# Side chains at the interface of a minibinder and a Paenibacillus thioredoxin-like protein

The surface covered by this binder consists of a helix near the target's C-terminus and a neighbouring loop that runs into a strand. It mixes hydrophobic side chains with polar groups, charges and exposed backbone. The target is a thioredoxin-like fold domain-containing protein from Paenibacillus, and the binder is a 79-residue minibinder.

Target sequence: MSNDFLIDRTDKRVNIEYGSTGTIVFFMSKTCEKCDFTIISQYSKILYFKTYIFLDADEQFVNDIQQQFPSFQIQKSNLTVLNKELNVEAVPMVYALNKVGQIVGAGIFNTYDSLLRKISPLVEVFGTGRLSHESIS

Starting binder: MYIVQGVELSDDEMEELYYMLLNFGFIIPNGKGIDKYMENPENKEKNKKKLIEALKEIRKGGLKPRARKLVERILKELQ

Modelled complex:
């Protein structure tokens, strides 16, 4: 699990693109009672790391979440595949990846504060993850 | 309190240095590899050069102000 995520066992390999300030990967499901997207909404308003959501849900729900988070990469997925390929044993779960794709934080989150604790290795170095400030204005 | 290549670091500063090396991929997540940046009688100059080169690369990153200030202080004291 060091540098690549494999979400398809049919010999297709899906490598994610890593952010220059690290990468956040969420694992969520439509049927998961504890998968609270308002926590991700709070995250999206404060932190600007490159972000993926692997989402076990039908296509319509995936599209709804993509519209809610247009700057994130939402990838339709399957919890069984995520368990076997990425050691995702429960949801909601997060990985924090360093600049070279190694996991530096991981765990279940149920509040914004617990999310911050899981991704703290990135926040302690990169702050909000925002890179260029002058080109935005 | 730590001393790294003659630079005194608080516990919090050492943790920050560790995270910087980790996040830029200079050490692996299981704690191995920090020794090549620490003072060693047999490799003192080599390990110092490795640390300077790593910090110069880290300095180019999108660091929060506290981390940037630490990198700049360590580089100043090493050079």
């Amino acid at each position: 699990m060091s540098n690549d995520f494999l979400i398809d066992r049919t010999d297709k390999r899906v490598n994610i693109e890593y952010g220059s300030t690290g990468t956040i990967v969420f694992f969520m499901s439509k049927t998961c009672e504890k998968c609270d997207f308002t926590i991700i909404s709070q995250y999206s308003k404060i932190l600007y790391f490159k972000t993926y959501i692997f989402l076990d849900a039908d296509e319509q729900f995936v599209n709804d979440i993509q519209q809610q988070f247009p700057s994130f990469q939402i990838q339709k997925s399957n919890l069984t595949v995520l368990n076997k390929e990425l050691n995702v044993e429960a949801v909601p779960m997060v990985y924090a990846l360093n600049k070279v794709g190694q996991i530096v934080g991981a765990g279940i989150f149920n509040t914004y504060d617990s999310l911050l604790r899981k991704i703290s290795p990135l926040v302690e170095v990169f702050g909000t993850g925002r890179l260029s400030h002058e080109s935005i204005s | 309190m730590y001393i790294v290549q003659g630079v005194e670091l608080s516990d919090d500063e050492m943790e920050e240095l560790y995270y910087m090396l980790l996040n830029f991929g200079f050490i692996i997540p299981n704690g191995k590899g920090i020794d090549k940046y620490m003072e060693n009688p047999e490799n003192k100059e080599k390990n110092k050069k490795k640390l300077i080169e790593a910090l110069k690369e880290i300095r180019k990153g999108g660091l929060k102000p506290r981390a940037r200030k630490l990198v700049e202080r360590i580089l100043k004291e090493l050079q």

All the structures and outcomes described here were predicted by computation, and none was measured in an experiment. Each design made one substitution in the parent sequence, meaning the best sequence up to that point, and was compared with it.

In the starting model, the binder's first helix supplied most of the interface, lying against target residues Pro121, Glu124, Val125 and Phe126 and reaching across to Asn98, Lys99 and Val104. Two binder loops flanked it, with Pro29 beside the target's Gln102 and Lys64 at the end of the target helix.

## The first helix and the loop after it

M20L, in the binder's first helix, reduced predicted binding. Met20 had rested against the target's Val125, whereas the leucine variant could not be placed on the target with confidence. Leucine is similarly hydrophobic but shorter and branched, so the reach and flexibility of methionine may matter here.

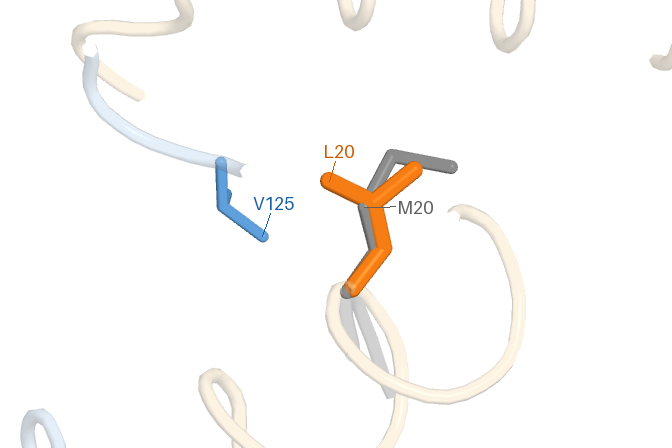
M20L overlaid on the parent's pose near target Val125, with the old side chain in gray, the new one in orange and the target in blue. Throughout, dashed lines are the polar contacts of just the one model drawn; the discussion ignores those that don't recur across predictions.

I28L, in the loop after that helix, gave a poorer predicted binder. Ile28 had made no consistent contact with the target, and with leucine the binding mode became uncertain. The contacts do not explain why moving a methyl branch mattered.

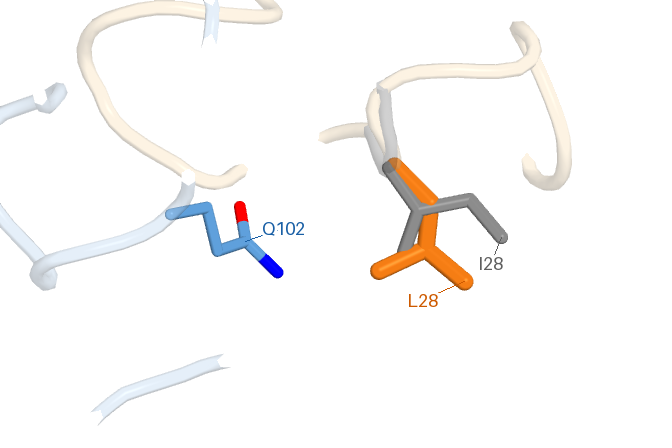
I28L superimposed on the parent's pose, with target Gln102.

With M20Y, the modelled interface deteriorated sharply. No reliable arrangement replaced the one in which methionine met the target's Val125. A broad, rigid ring is probably hard to accommodate where a slender chain could bend around the valine.

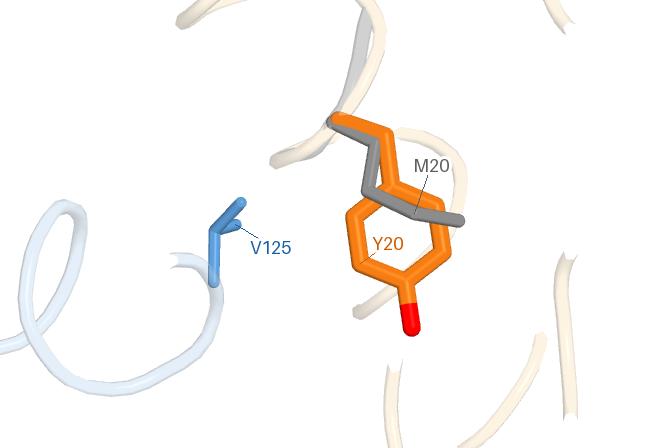
M20Y laid onto the parent's pose beside target Val125.

The calculation disfavored E16W, one helical turn earlier. The binder's Glu16 had sat close to the target's Glu124, bringing like charges together. Tryptophan removed the binder's share of that repulsion, yet the design had no well-defined position on the target, perhaps because the bulky indole cost more than the neutrality gained.

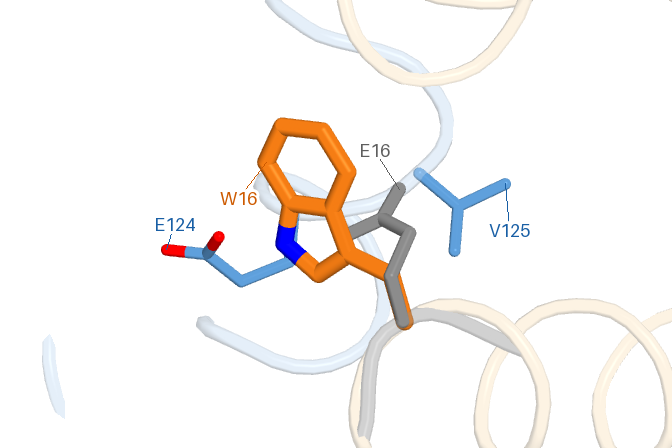
E16W overlaid on the parent's pose, with target Glu124 and Val125.

F24Y left predicted binding essentially unchanged, and the parent sequence kept its phenylalanine. The binder shifted, but Tyr24 leaned on the target's Lys99 and Phe126 as Phe24 had. An aromatic ring can lie against both another ring and the hydrocarbon stem of a lysine, and the added hydroxyl apparently offered nothing extra.

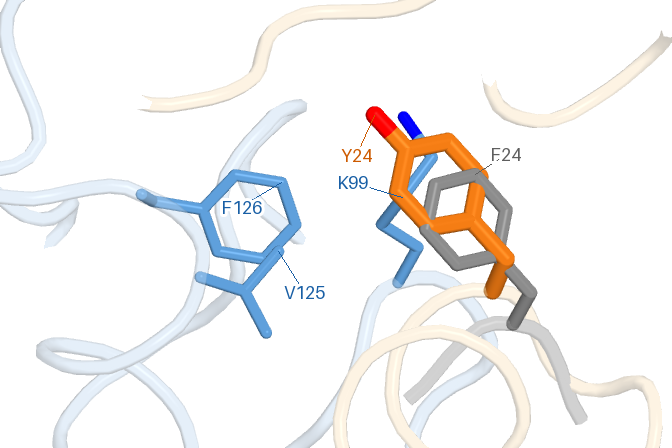
F24Y shown with target Lys99, Val125 and Phe126.

Next door in the helix, N23L made a poorer predicted binder. Asn23 had hydrogen-bonded to the backbone of the target's Pro121, touched Phe126, and formed a main-chain hydrogen bond with the backbone of Lys99. The leucine design yielded no dependable complex. Either the lost polar group or the added bulk could have been responsible, and this substitution alone could not separate them.

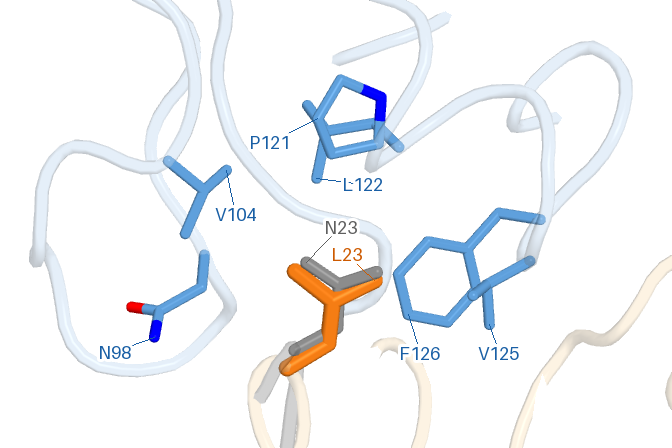
N23L placed on the parent's pose among target Asn98, Val104, Pro121, Leu122, Val125 and Phe126.

Predicted binding fell with M20S. Methionine's contact with the target's Val125 gave way to an uncertain placement of the whole binder. Small, polar serine is presumably unable to cover the valine. Together with leucine and tyrosine, it suggested that this position suits a long, unbranched, nonpolar side chain.

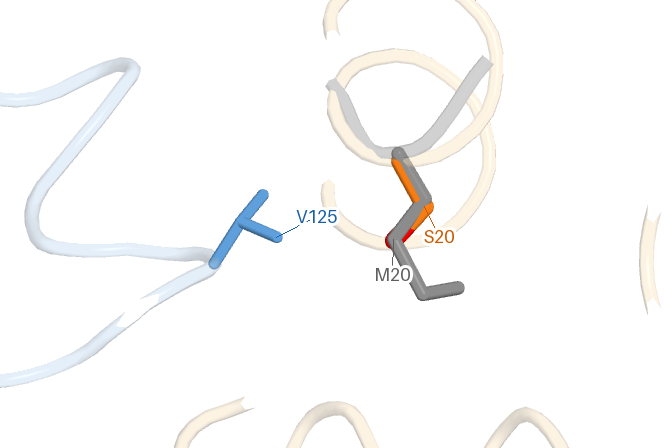
M20S superimposed on the parent's pose next to target Val125.

## The flanks around target Glu124 and Gln102

R66K, in the binder's third helix, was disfavored by the calculation. Arg66 had only grazed the target's Glu124, but the lysine variant did not settle into a clear binding mode. Both residues are positive, so arginine's longer reach or broader charged group may have been useful, although such a faint contact is thin evidence.

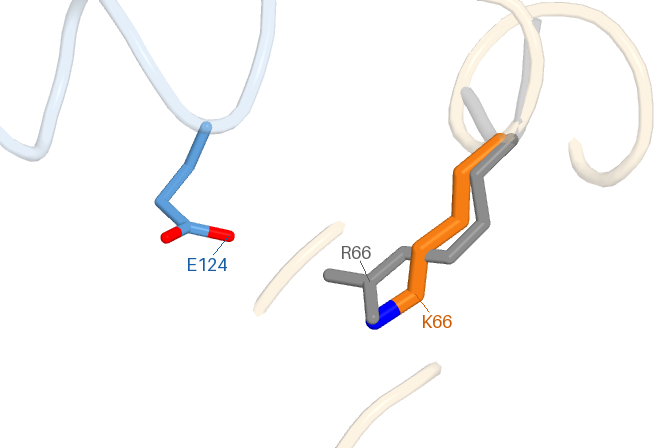
R66K overlaid on the parent's pose, with target Glu124.

The modelled interface deteriorated with P29S. The binder's Pro29 had lain against the target's Gln102, and no trustworthy placement emerged with serine. Proline offers a nonpolar ring and restricts its own backbone, so the substitution may have both removed a packing surface and loosened the loop.

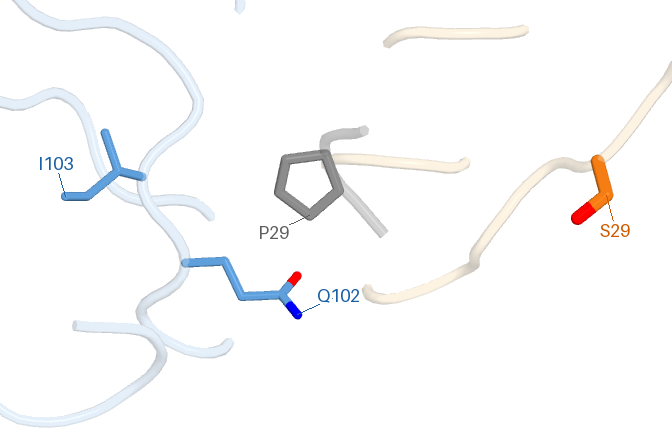
P29S laid onto the parent's pose beside target Gln102 and Ile103.

E16Q reduced predicted binding. Glutamine kept roughly the shape of glutamate without placing a negative charge beside the target's Glu124, yet the complex was poorly defined. Removing the charge was evidently not enough in this parent sequence.

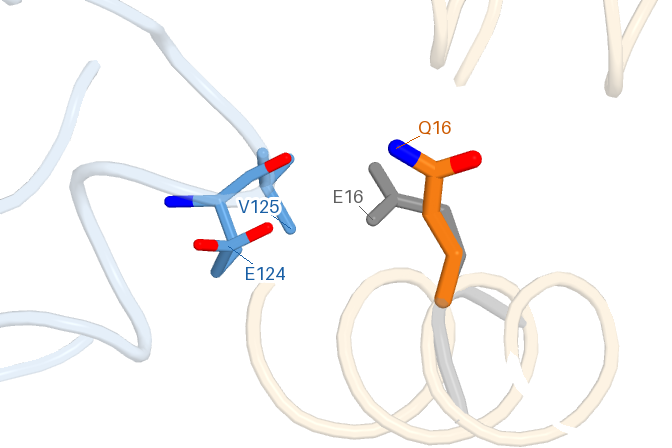
E16Q placed on the parent's pose near target Glu124 and Val125.

I28N improved the modelled interface and became part of the parent sequence. Where isoleucine had found no steady partner, Asn28 formed a hydrogen bond with the target's Gln102, and the binder shifted on the surface. Asparagine and glutamine pair readily because each amide can both donate and accept hydrogen bonds. Neither isoleucine nor leucine has such a side chain, which plausibly explains the preference.

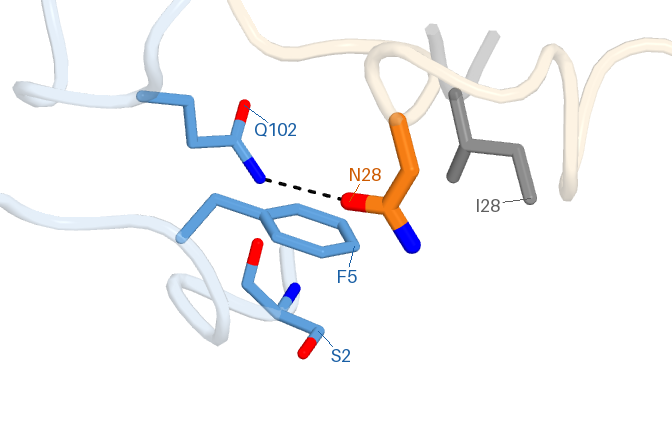
I28N shown with target Ser2, Phe5 and Gln102.

## The patch around target Phe126

F24I, made with Asn28 in place, gave a much poorer predicted binder. Phe24 had covered the target's Lys99 and Phe126, and with isoleucine the model no longer located the binder reliably. Since tyrosine had been tolerated, the aromatic ring looked like the important feature. Isoleucine is shorter, branches next to the backbone and has no flat face to offer.

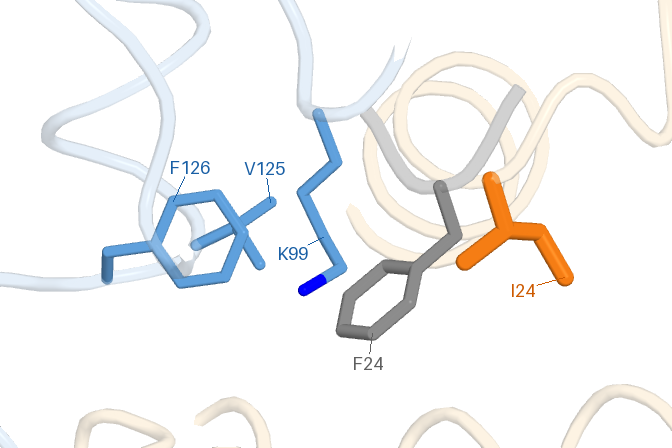
F24I overlaid on the parent's pose, with target Lys99, Val125 and Phe126.

The calculation disfavored N23I. The binder moved, keeping its main-chain bond to the target's Lys99 but losing asparagine's hydrogen bond to Pro121. Ile23 pressed against the target's Val104, Pro121, Leu122 and Val125 as well as Phe126. Touching more of a target need not mean fitting it better: like leucine, isoleucine may have been too bulky for the helix to seat well.

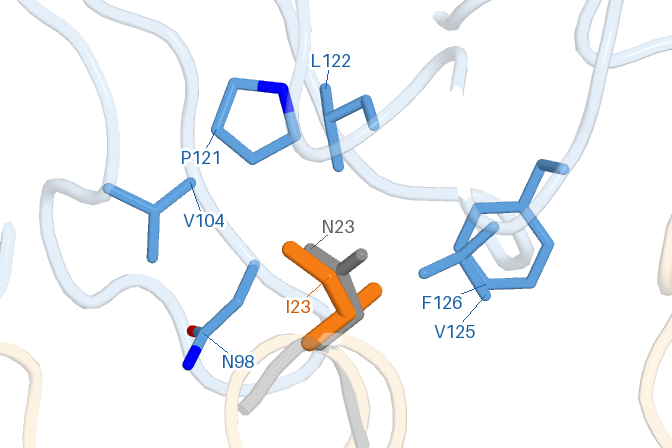
N23I among target Asn98, Val104, Pro121, Leu122, Val125 and Phe126.

N23A gave a better predicted binder and was carried forward alongside I28N. In a shifted pose, Ala23 retained the backbone bond to the target's Lys99 and nestled against Val125 and Phe126. The hydrogen bond to Pro121 was therefore dispensable, making size the likelier problem with leucine and isoleucine. Alanine favors helical structure, and its methyl group probably suits this close approach to a nonpolar surface.

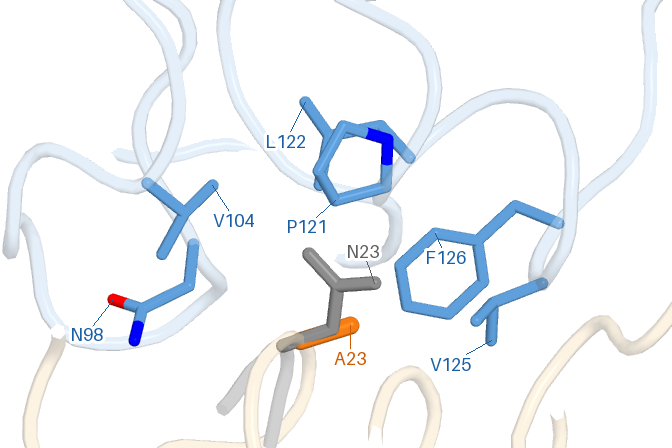
N23A with target Asn98, Val104, Pro121, Leu122, Val125 and Phe126.

## Along the target helix and past its end

Predicted binding improved with E16L, making E16L+N23A+I28N the parent sequence. Leu16 packed against the target's Glu124, replacing a like-charge encounter. Elsewhere, the binder's Tyr19 gained packing and a hydrogen bond with the target's Ser120, and its Lys64 bonded to the backbone of the target's Val123. The binder's Ala23 lost its main-chain bond to Lys99.

Glutamate has a short hydrocarbon stem beneath its charged tip, and a medium-sized nonpolar residue may suit that stem better than polar glutamine or bulky tryptophan. Those two were tried in an earlier parent sequence, however, so the comparison is indirect.

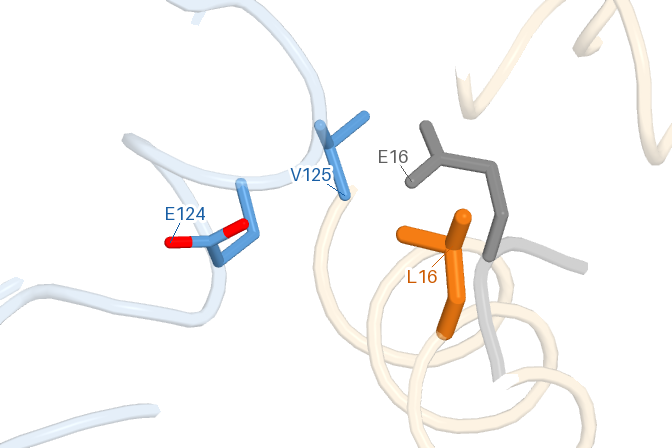
E16L beside target Glu124 and Val125.

L16F was strongly disfavored by the calculation, and leucine stayed. Phe16 still lay against the target's Glu124, and the binder's Lys64 picked up a contact with the target's Phe126, but Tyr19 of the binder lost both its hydrogen bond and its packing with Ser120. The larger ring may have disturbed the seating of its neighbour one turn along the helix. Tryptophan's result was consistent with a size limit here.

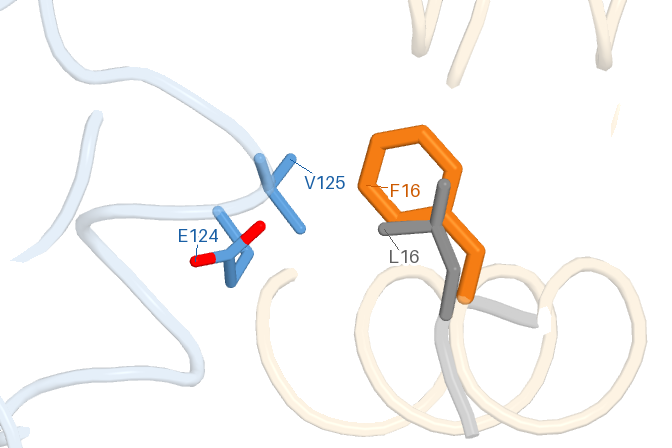
L16F shown with target Glu124 and Val125.

G62W, in the binder loop leading to the third helix, made no appreciable difference to predicted binding and was not kept. Gly62 had only brushed the target's Val125 and Phe126. Trp62 reached the target's Leu131, and its main chain hydrogen-bonded to that of Gly127. These contacts lay beyond the target helix, toward the end of the chain, and they do not explain the lack of a gain.

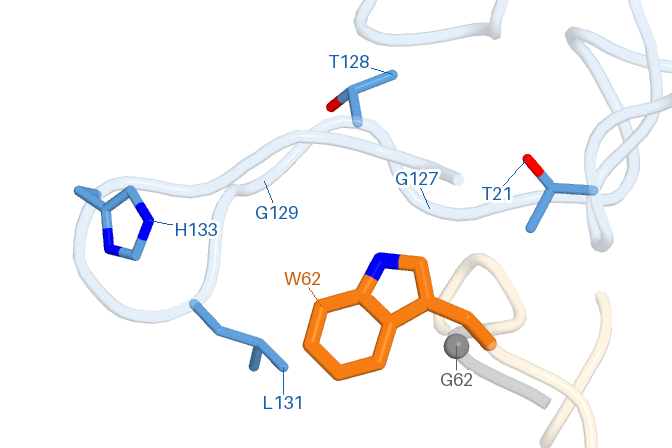
G62W with target Thr21, Gly127, Thr128, Gly129, Leu131 and His133.

## The interface as a whole

The best design overall was E16L+N23A+I28N, a far better predicted binder than the starting sequence, with a confidently modelled interface.

Final binder: MYIVQGVELSDDEMELLYYMLLAFGFINPNGKGIDKYMENPENKEKNKKKLIEALKEIRKGGLKPRARKLVERILKELQ

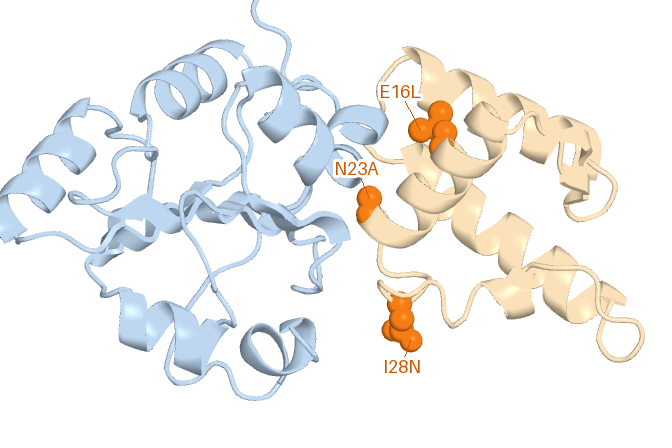
The whole final complex, with the target in pale blue, the binder in pale orange and the side chains of E16L+N23A+I28N as orange spheres.

Against this target, the predictions favor a largely nonpolar helical face with carefully matched side-chain sizes. Binder position 16 does best with a medium aliphatic residue, leucine, against the target's Glu124. Position 20 suits flexible methionine over Val125, position 23 suits small alanine against Val125 and Phe126, and position 24 calls for an aromatic ring on Phe126. Two unvaried binder residues complete this face in the model: Tyr19 covers the target's Ser120, Pro121 and Glu124 while hydrogen-bonding to the serine, and Leu22 meets the target's Val104 while its backbone bonds to Asn98.

At the flanks, the favored design relies more on polar contacts. The binder's Asn28 offers an amide to the target's Gln102, and its Pro29 rests on Gln102 and Ile103. On the other side, the binder's Lys64, also unvaried, hydrogen-bonds to the target backbone at Val123 and Val125, while Arg66 forms a salt bridge with the target's Glu124.

The predictions argue against a negative charge, glutamine or an aromatic ring at binder position 16, against larger branched side chains at 23, and against losing the ring at 24. They also favor keeping Met20, Pro29 and Arg66 over the replacements tried, and giving position 28 a hydrogen-bonding amide in preference to a branched hydrocarbon.